The starting design is a nanobody against a cytochrome b5 heme-binding domain-containing protein from Basidiomycota.

Target sequence: MNAVPPEPIAPPKDDPYTLERLKDFNGADPTKPVYVSIKGTVFDVSAKRDTYGPGGSYALLAGKDASVALGKSSLKLEDAIADYSQLGPSEMQTLDQWHGFFTKKYSIVGRVVDMPESVRSN

Starting nanobody, numbered sequentially rather than by an antibody scheme: QVQLVESGGGLVQAGGSLRLSCAASGRISSNLVIGWFRQAPGKERESVAAIQWSDGSTHYADSVKGRFTISRDNSKNTVYLQMNSLKPEDTAVYYCAANEMGLYGEEDVYDYWGQGTQVTVSS

The structures and binding effects described here are a structure prediction model's plausible guesses, and none has been measured.

The nanobody sits on the target mainly through CDR3. Its Met101, Leu103 and Val109 gather around target Trp98, on a helix that also presents Gln97 and Phe101. Binder Asp108 forms a salt bridge with target Lys105, and the backbone of binder Tyr104 hydrogen-bonds to target Tyr58. From CDR1, Asn31 adds a hydrogen bond to target Thr94.

## Variant 1: Val109→Thr

Val109→Thr is predicted to leave binding about the same. Threonine rests against target Trp98 and Phe101 as valine does, probably because both have the same branched shape. The starting design remains the running best.

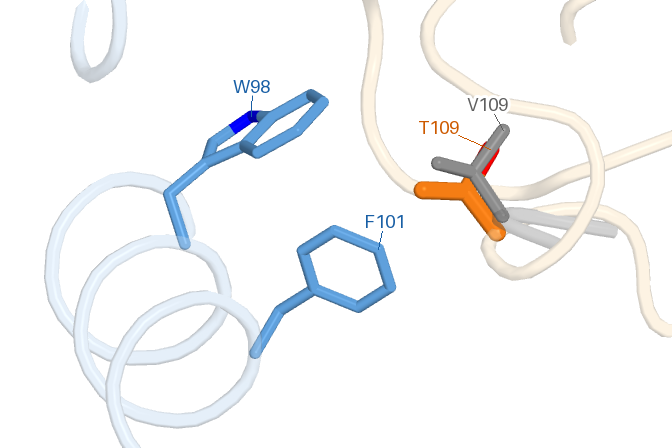
Val109→Thr beside target Trp98 and Phe101, with the old side chain gray, the new one orange and target residues blue. Throughout, dashed lines are the polar contacts of just the one model drawn; the description keeps to bonds found in a majority of the models.

## Variant 2: Gly102→Ser/Leu103→Ile

Together, Gly102→Ser/Leu103→Ile are predicted to weaken binding greatly. Beforehand, the glycine grazes target Ser73 and the leucine nestles against target Ser73, Leu75 and Trp98; afterward, the nanobody cannot be placed reliably. Serine may restrict the loop, or isoleucine's earlier branch may fit poorly, but the effects are not separated.

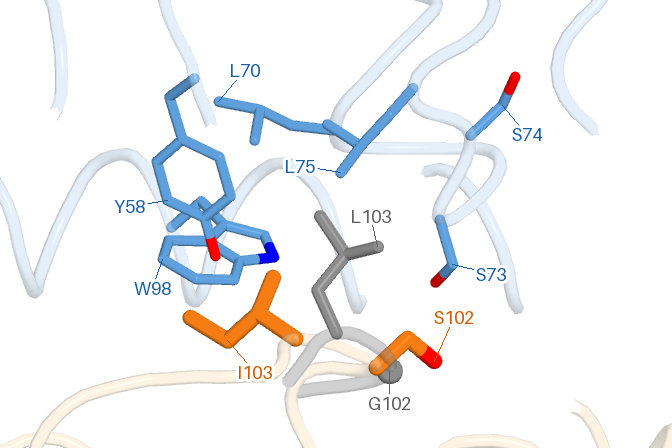
Gly102→Ser/Leu103→Ile laid onto the earlier pose, near target Ser73, Leu75 and Trp98.

## Variant 3: Leu103→Phe

Much weaker binding is predicted for Leu103→Phe. Leucine's fit against target Ser73, Leu75 and Trp98 gives way to an uncertain binding arrangement. The space between the target's loop and helix may be too tight for a rigid ring.

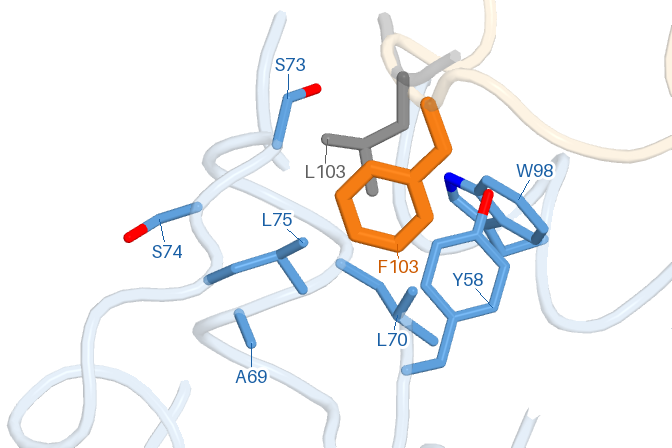
Leu103→Phe among target Tyr58, Leu70, Ser73, Leu75 and Trp98.

## Variant 4: Met101→Asp

Met101→Asp is predicted to weaken binding sharply. Methionine lies across target Gln97, Trp98 and Phe101, with a backbone hydrogen bond to that tryptophan, whereas the variant finds no dependable position. A short, charged side chain is probably a poor cover for this largely aromatic surface.

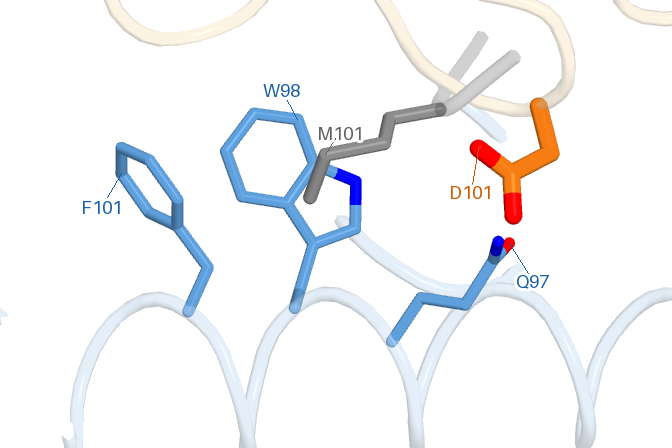
Met101→Asp laid onto the earlier pose, beside target Gln97, Trp98 and Phe101.

## Variant 5: Val109→Thr/Asp111→Lys

The pair Val109→Thr/Asp111→Lys is predicted to strengthen binding and becomes the running best. Threonine retains the contacts with target Trp98 and Phe101, and binder position 111 has no stable target partner before or after. Elsewhere, binder Leu103 now reaches target Tyr58, while binder Glu106 gains a hydrogen bond to target Tyr52 and contact with target Trp98.

Since the threonine alone changes little, the gain appears to need Lys111, by itself or in combination. The charge reversal may act indirectly, by changing how CDR3 settles.

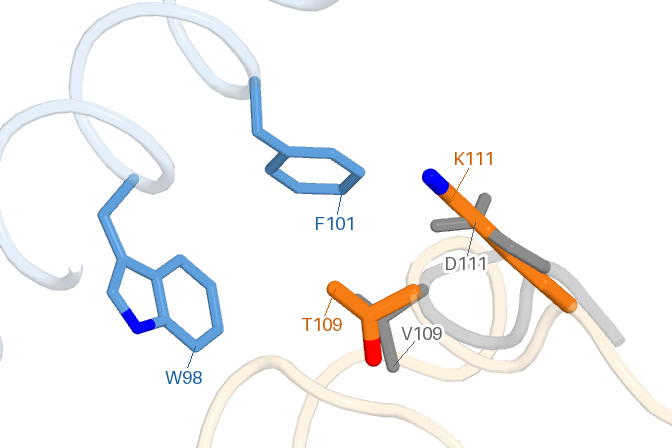
Val109→Thr/Asp111→Lys, with target Trp98 and Phe101.

## Variant 6: Asp108→Tyr

With Asp108→Tyr, predicted binding weakens substantially. Tyrosine still touches target Phe101 and Lys105 but cannot replace the salt bridge to that lysine. Binder Glu106 also shifts toward target Thr51, leaving target Tyr52, Trp98 and Phe101. The charge pair may therefore help position this whole stretch of loop.

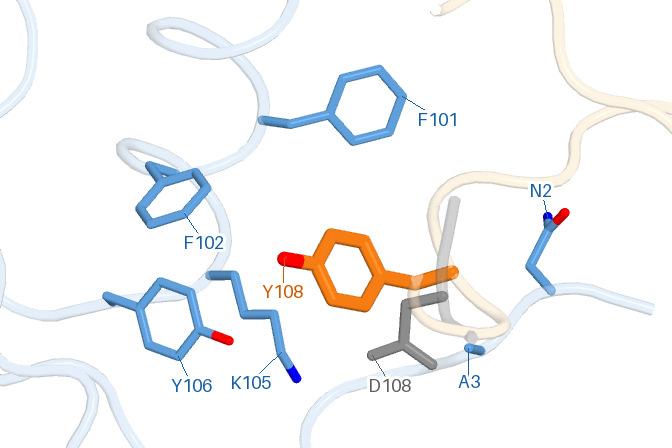
Asp108→Tyr near target Phe101, Phe102, Lys105 and Tyr106.

## Variant 7: Glu100→Asn

Glu100→Asn is predicted to strengthen binding, and the swap is carried forward. Both residues only brush target Gln97, so direct contacts do not explain the gain.

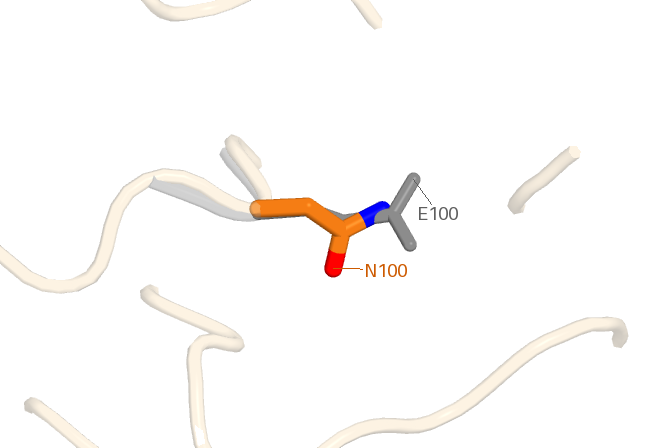
Glu100→Asn, with no target residue close enough to be drawn.

## Variant 8: Met101→Leu/Leu103→His

A large predicted loss of binding follows Met101→Leu/Leu103→His. The original pair flanks target Trp98, and once both are replaced the complex has no trustworthy arrangement. Leucine may lack methionine's reach, and histidine may be too polar beside target Leu75; either swap or both could be responsible.

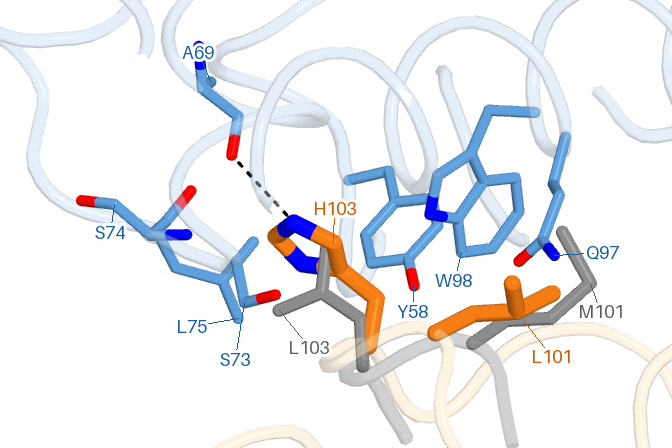
Met101→Leu/Leu103→His near target Tyr58, Leu75, Gln97 and Trp98.

## Variant 9: Met101→Ala

Met101→Ala is predicted to weaken binding severely. Without methionine spanning target Gln97, Trp98 and Phe101, the nanobody's placement becomes doubtful. Alanine adds no charge, so this result and the aspartate one together suggest that the long nonpolar side chain itself matters.

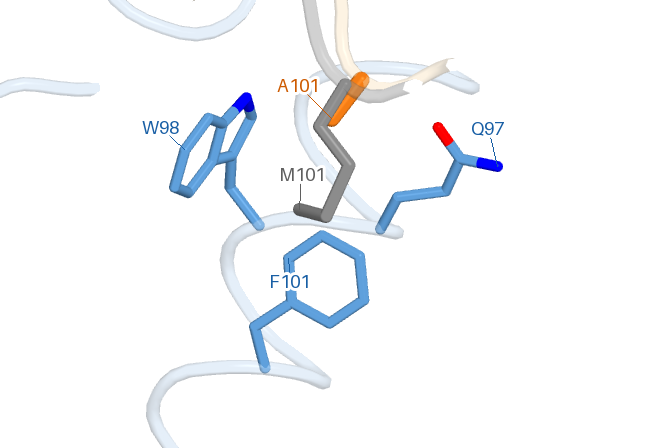
Met101→Ala beside target Gln97, Trp98 and Phe101.

## Variant 10: Gly105→Asp/Thr109→Ala

Combining Gly105→Asp/Thr109→Ala is predicted to weaken binding greatly. Aspartate keeps glycine's backbone hydrogen bond to target Tyr58, adds one to target Ser57, and lies against both residues and target Thr51. Alanine holds on to target Phe101 but loses target Trp98. That loss may outweigh the added contacts, though this variant alone cannot assign the cause.

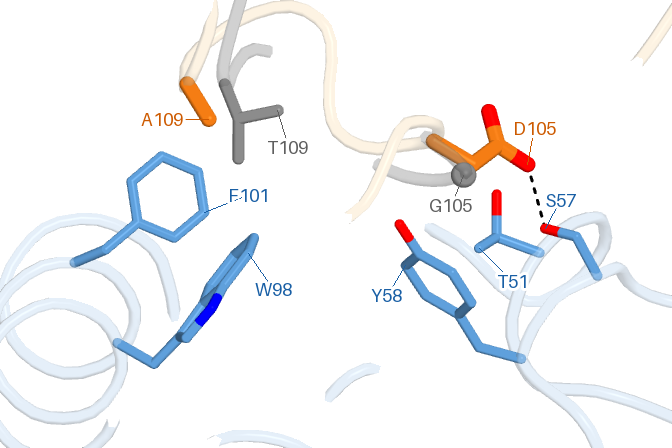
Gly105→Asp/Thr109→Ala with target Thr51, Ser57, Tyr58, Trp98 and Phe101.

## Variant 11: Gly105→Asp

On its own, Gly105→Asp is predicted to strengthen binding, and it joins the running best. Aspartate again hydrogen-bonds to target Ser57, whose hydroxyl suits a carboxylate, and rests against target Tyr58. As in the preceding variant, hydrogen bonds appear from binder Asn31 to target Ser73 and from the binder's Tyr104 backbone to target Tyr58, which binder Glu106 no longer touches.

The comparison points to Thr109→Ala as the source of the preceding loss, plausibly because alanine cannot reach target Trp98.

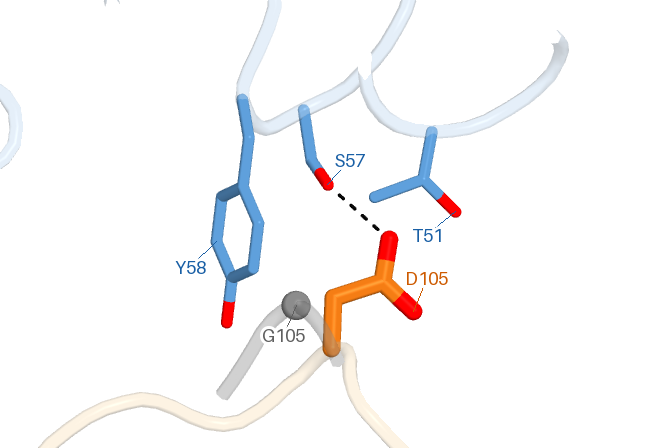
Gly105→Asp beside target Thr51, Ser57 and Tyr58.

## Variant 12: Thr58→Ala

Thr58→Ala, in CDR2, makes no appreciable difference to predicted binding. Neither side chain engages the target consistently, which fits that result. The running best keeps threonine.

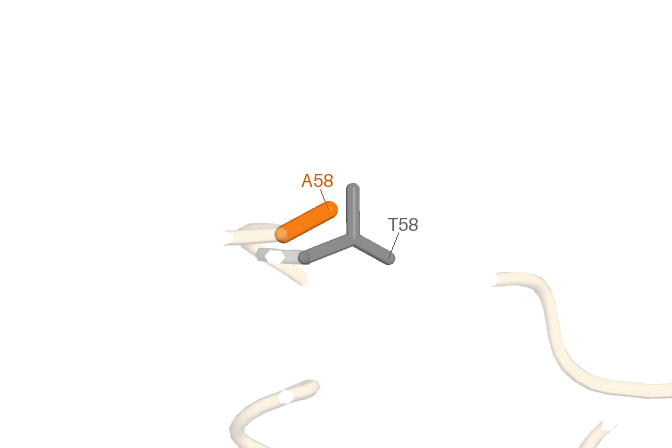
Thr58→Ala, with no target residue near enough to show.

## Variant 13: Leu103→Tyr

Leu103→Tyr is predicted to weaken binding by a wide margin. Tyrosine retains leucine's contacts with target Tyr58, Ser73, Leu75 and Trp98, reaches target Leu70, and hydrogen-bonds to the backbone of target Ala69 and Ser74. These contacts do not account for the loss. As with phenylalanine, fitting a ring here may cost more than the added interactions return.

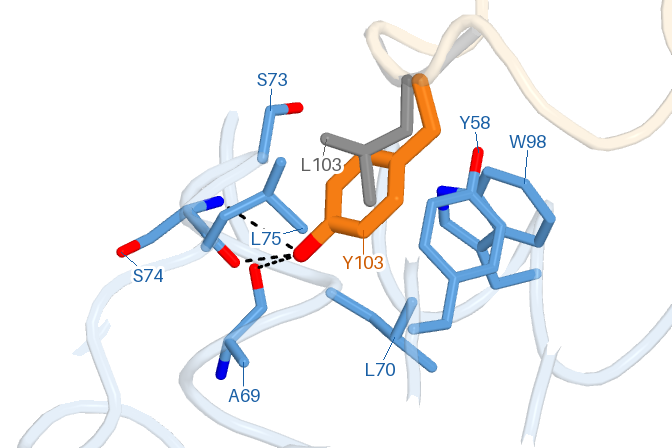
Leu103→Tyr among target Tyr58, Ala69, Leu70, Ser74, Leu75 and Trp98.

## Variant 14: Tyr110→Ile

For Tyr110→Ile, the prediction is far weaker binding. A glancing contact with target Met1 disappears, and binder Tyr104 stops leaning on target Ser57. So large an effect from so peripheral a residue suggests that Tyr110 supports the shape of CDR3.

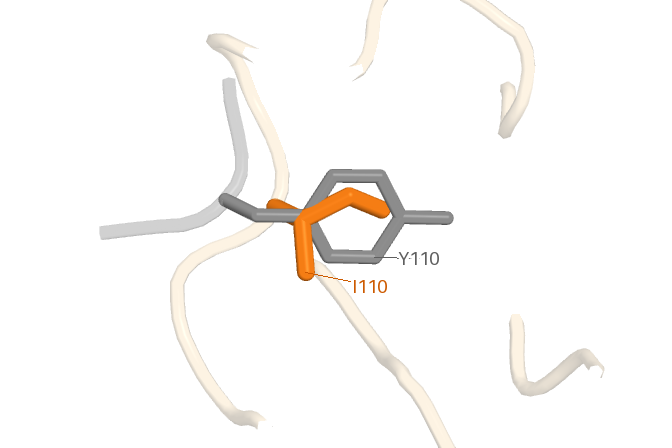
Tyr110→Ile, with no target residue within drawing range.

## Variant 15: Glu106→Arg

Glu106→Arg is predicted to weaken binding drastically. In the running best, the glutamate hydrogen-bonds to target Tyr52 and Tyr106, lies against target Trp98 and Phe101, and forms a salt bridge with target Lys105. With arginine, no convincing complex emerges. A longer, positive side chain would probably repel the lysine and disrupt the bonds to both tyrosines.

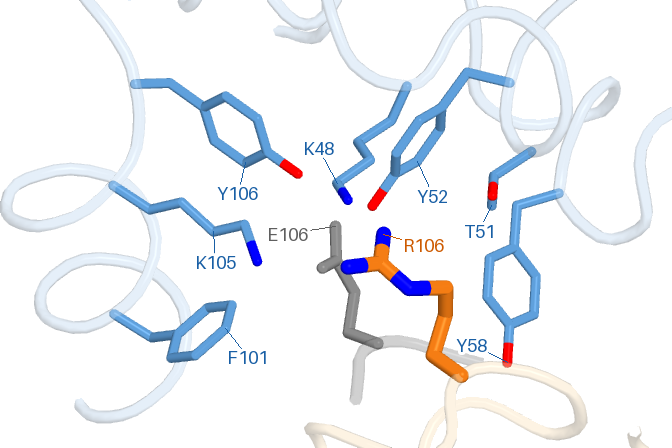
Glu106→Arg near target Lys48, Tyr52, Phe101, Lys105 and Tyr106.

## Variant 16: Thr109→Gly/Tyr110→Ile

The double swap Thr109→Gly/Tyr110→Ile is predicted to weaken binding heavily. It removes the side chain resting on target Trp98 and Phe101 along with the ring that skims target Met1, leaving the nanobody's position unresolved. Tyr110→Ile is already damaging alone, so glycine's share is unknown.

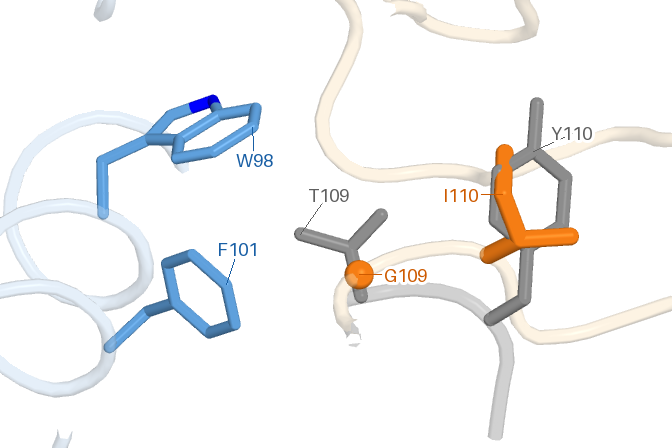
Thr109→Gly/Tyr110→Ile, with target Trp98 and Phe101.

## Variant 17: Tyr110→Lys

Predicted binding falls steeply with Tyr110→Lys. Although the tyrosine makes only faint contact with target Met1, the variant cannot be seated with any certainty. Neither a branched nonpolar residue nor a flexible charged one substitutes, consistent with a structural role for the ring.

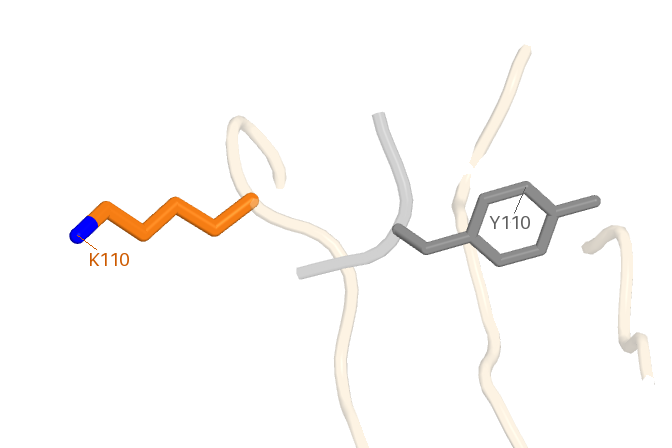
Tyr110→Lys laid onto the earlier pose, with no target residue close enough to appear.

## The final design and what the target wants

The overall best is variant 11, which carries Glu100→Asn/Gly105→Asp/Val109→Thr/Asp111→Lys. It is predicted to bind much more strongly than the starting design, and its interface is modelled with confidence.

Final sequence: QVQLVESGGGLVQAGGSLRLSCAASGRISSNLVIGWFRQAPGKERESVAAIQWSDGSTHYADSVKGRFTISRDNSKNTVYLQMNSLKPEDTAVYYCAANNMGLYDEEDTYKYWGQGTQVTVSS

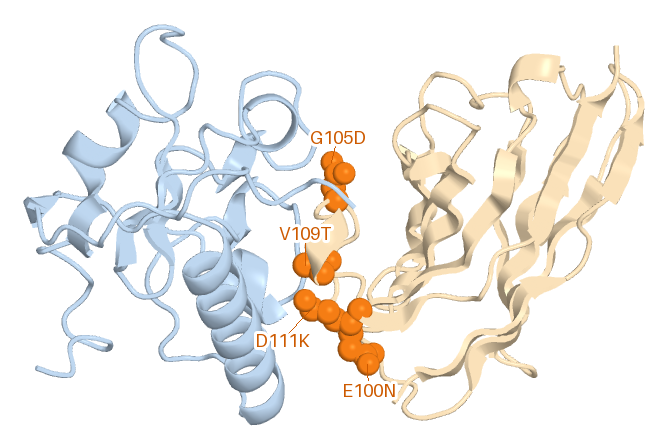
The whole final complex, with the target pale blue, the binder pale orange and side chains that differ from the start as orange spheres.

The predictions favor a CDR3 that fits closely around target Trp98. Binder position 101 does best with a long, flexible methionine, and position 103 with a leucine against target Tyr58, Ser73, Leu75 and Trp98. Binder position 109 suits a small branched residue, threonine or valine, that touches both target Trp98 and Phe101.

Around this core, they favor acidic side chains: binder Asp105 for target Ser57, binder Glu106 for target Tyr52, Tyr106 and Lys105, and binder Asp108 for the same lysine. The binder's Asn100, Tyr110 and Lys111 are also preferred, despite little or no direct contact.

The swaps to avoid, on these predictions, are those that shorten binder Met101 or Thr109, put a ring at binder position 103, remove the negative charge from binder Glu106 or Asp108, or replace binder Tyr110 with a nonaromatic residue.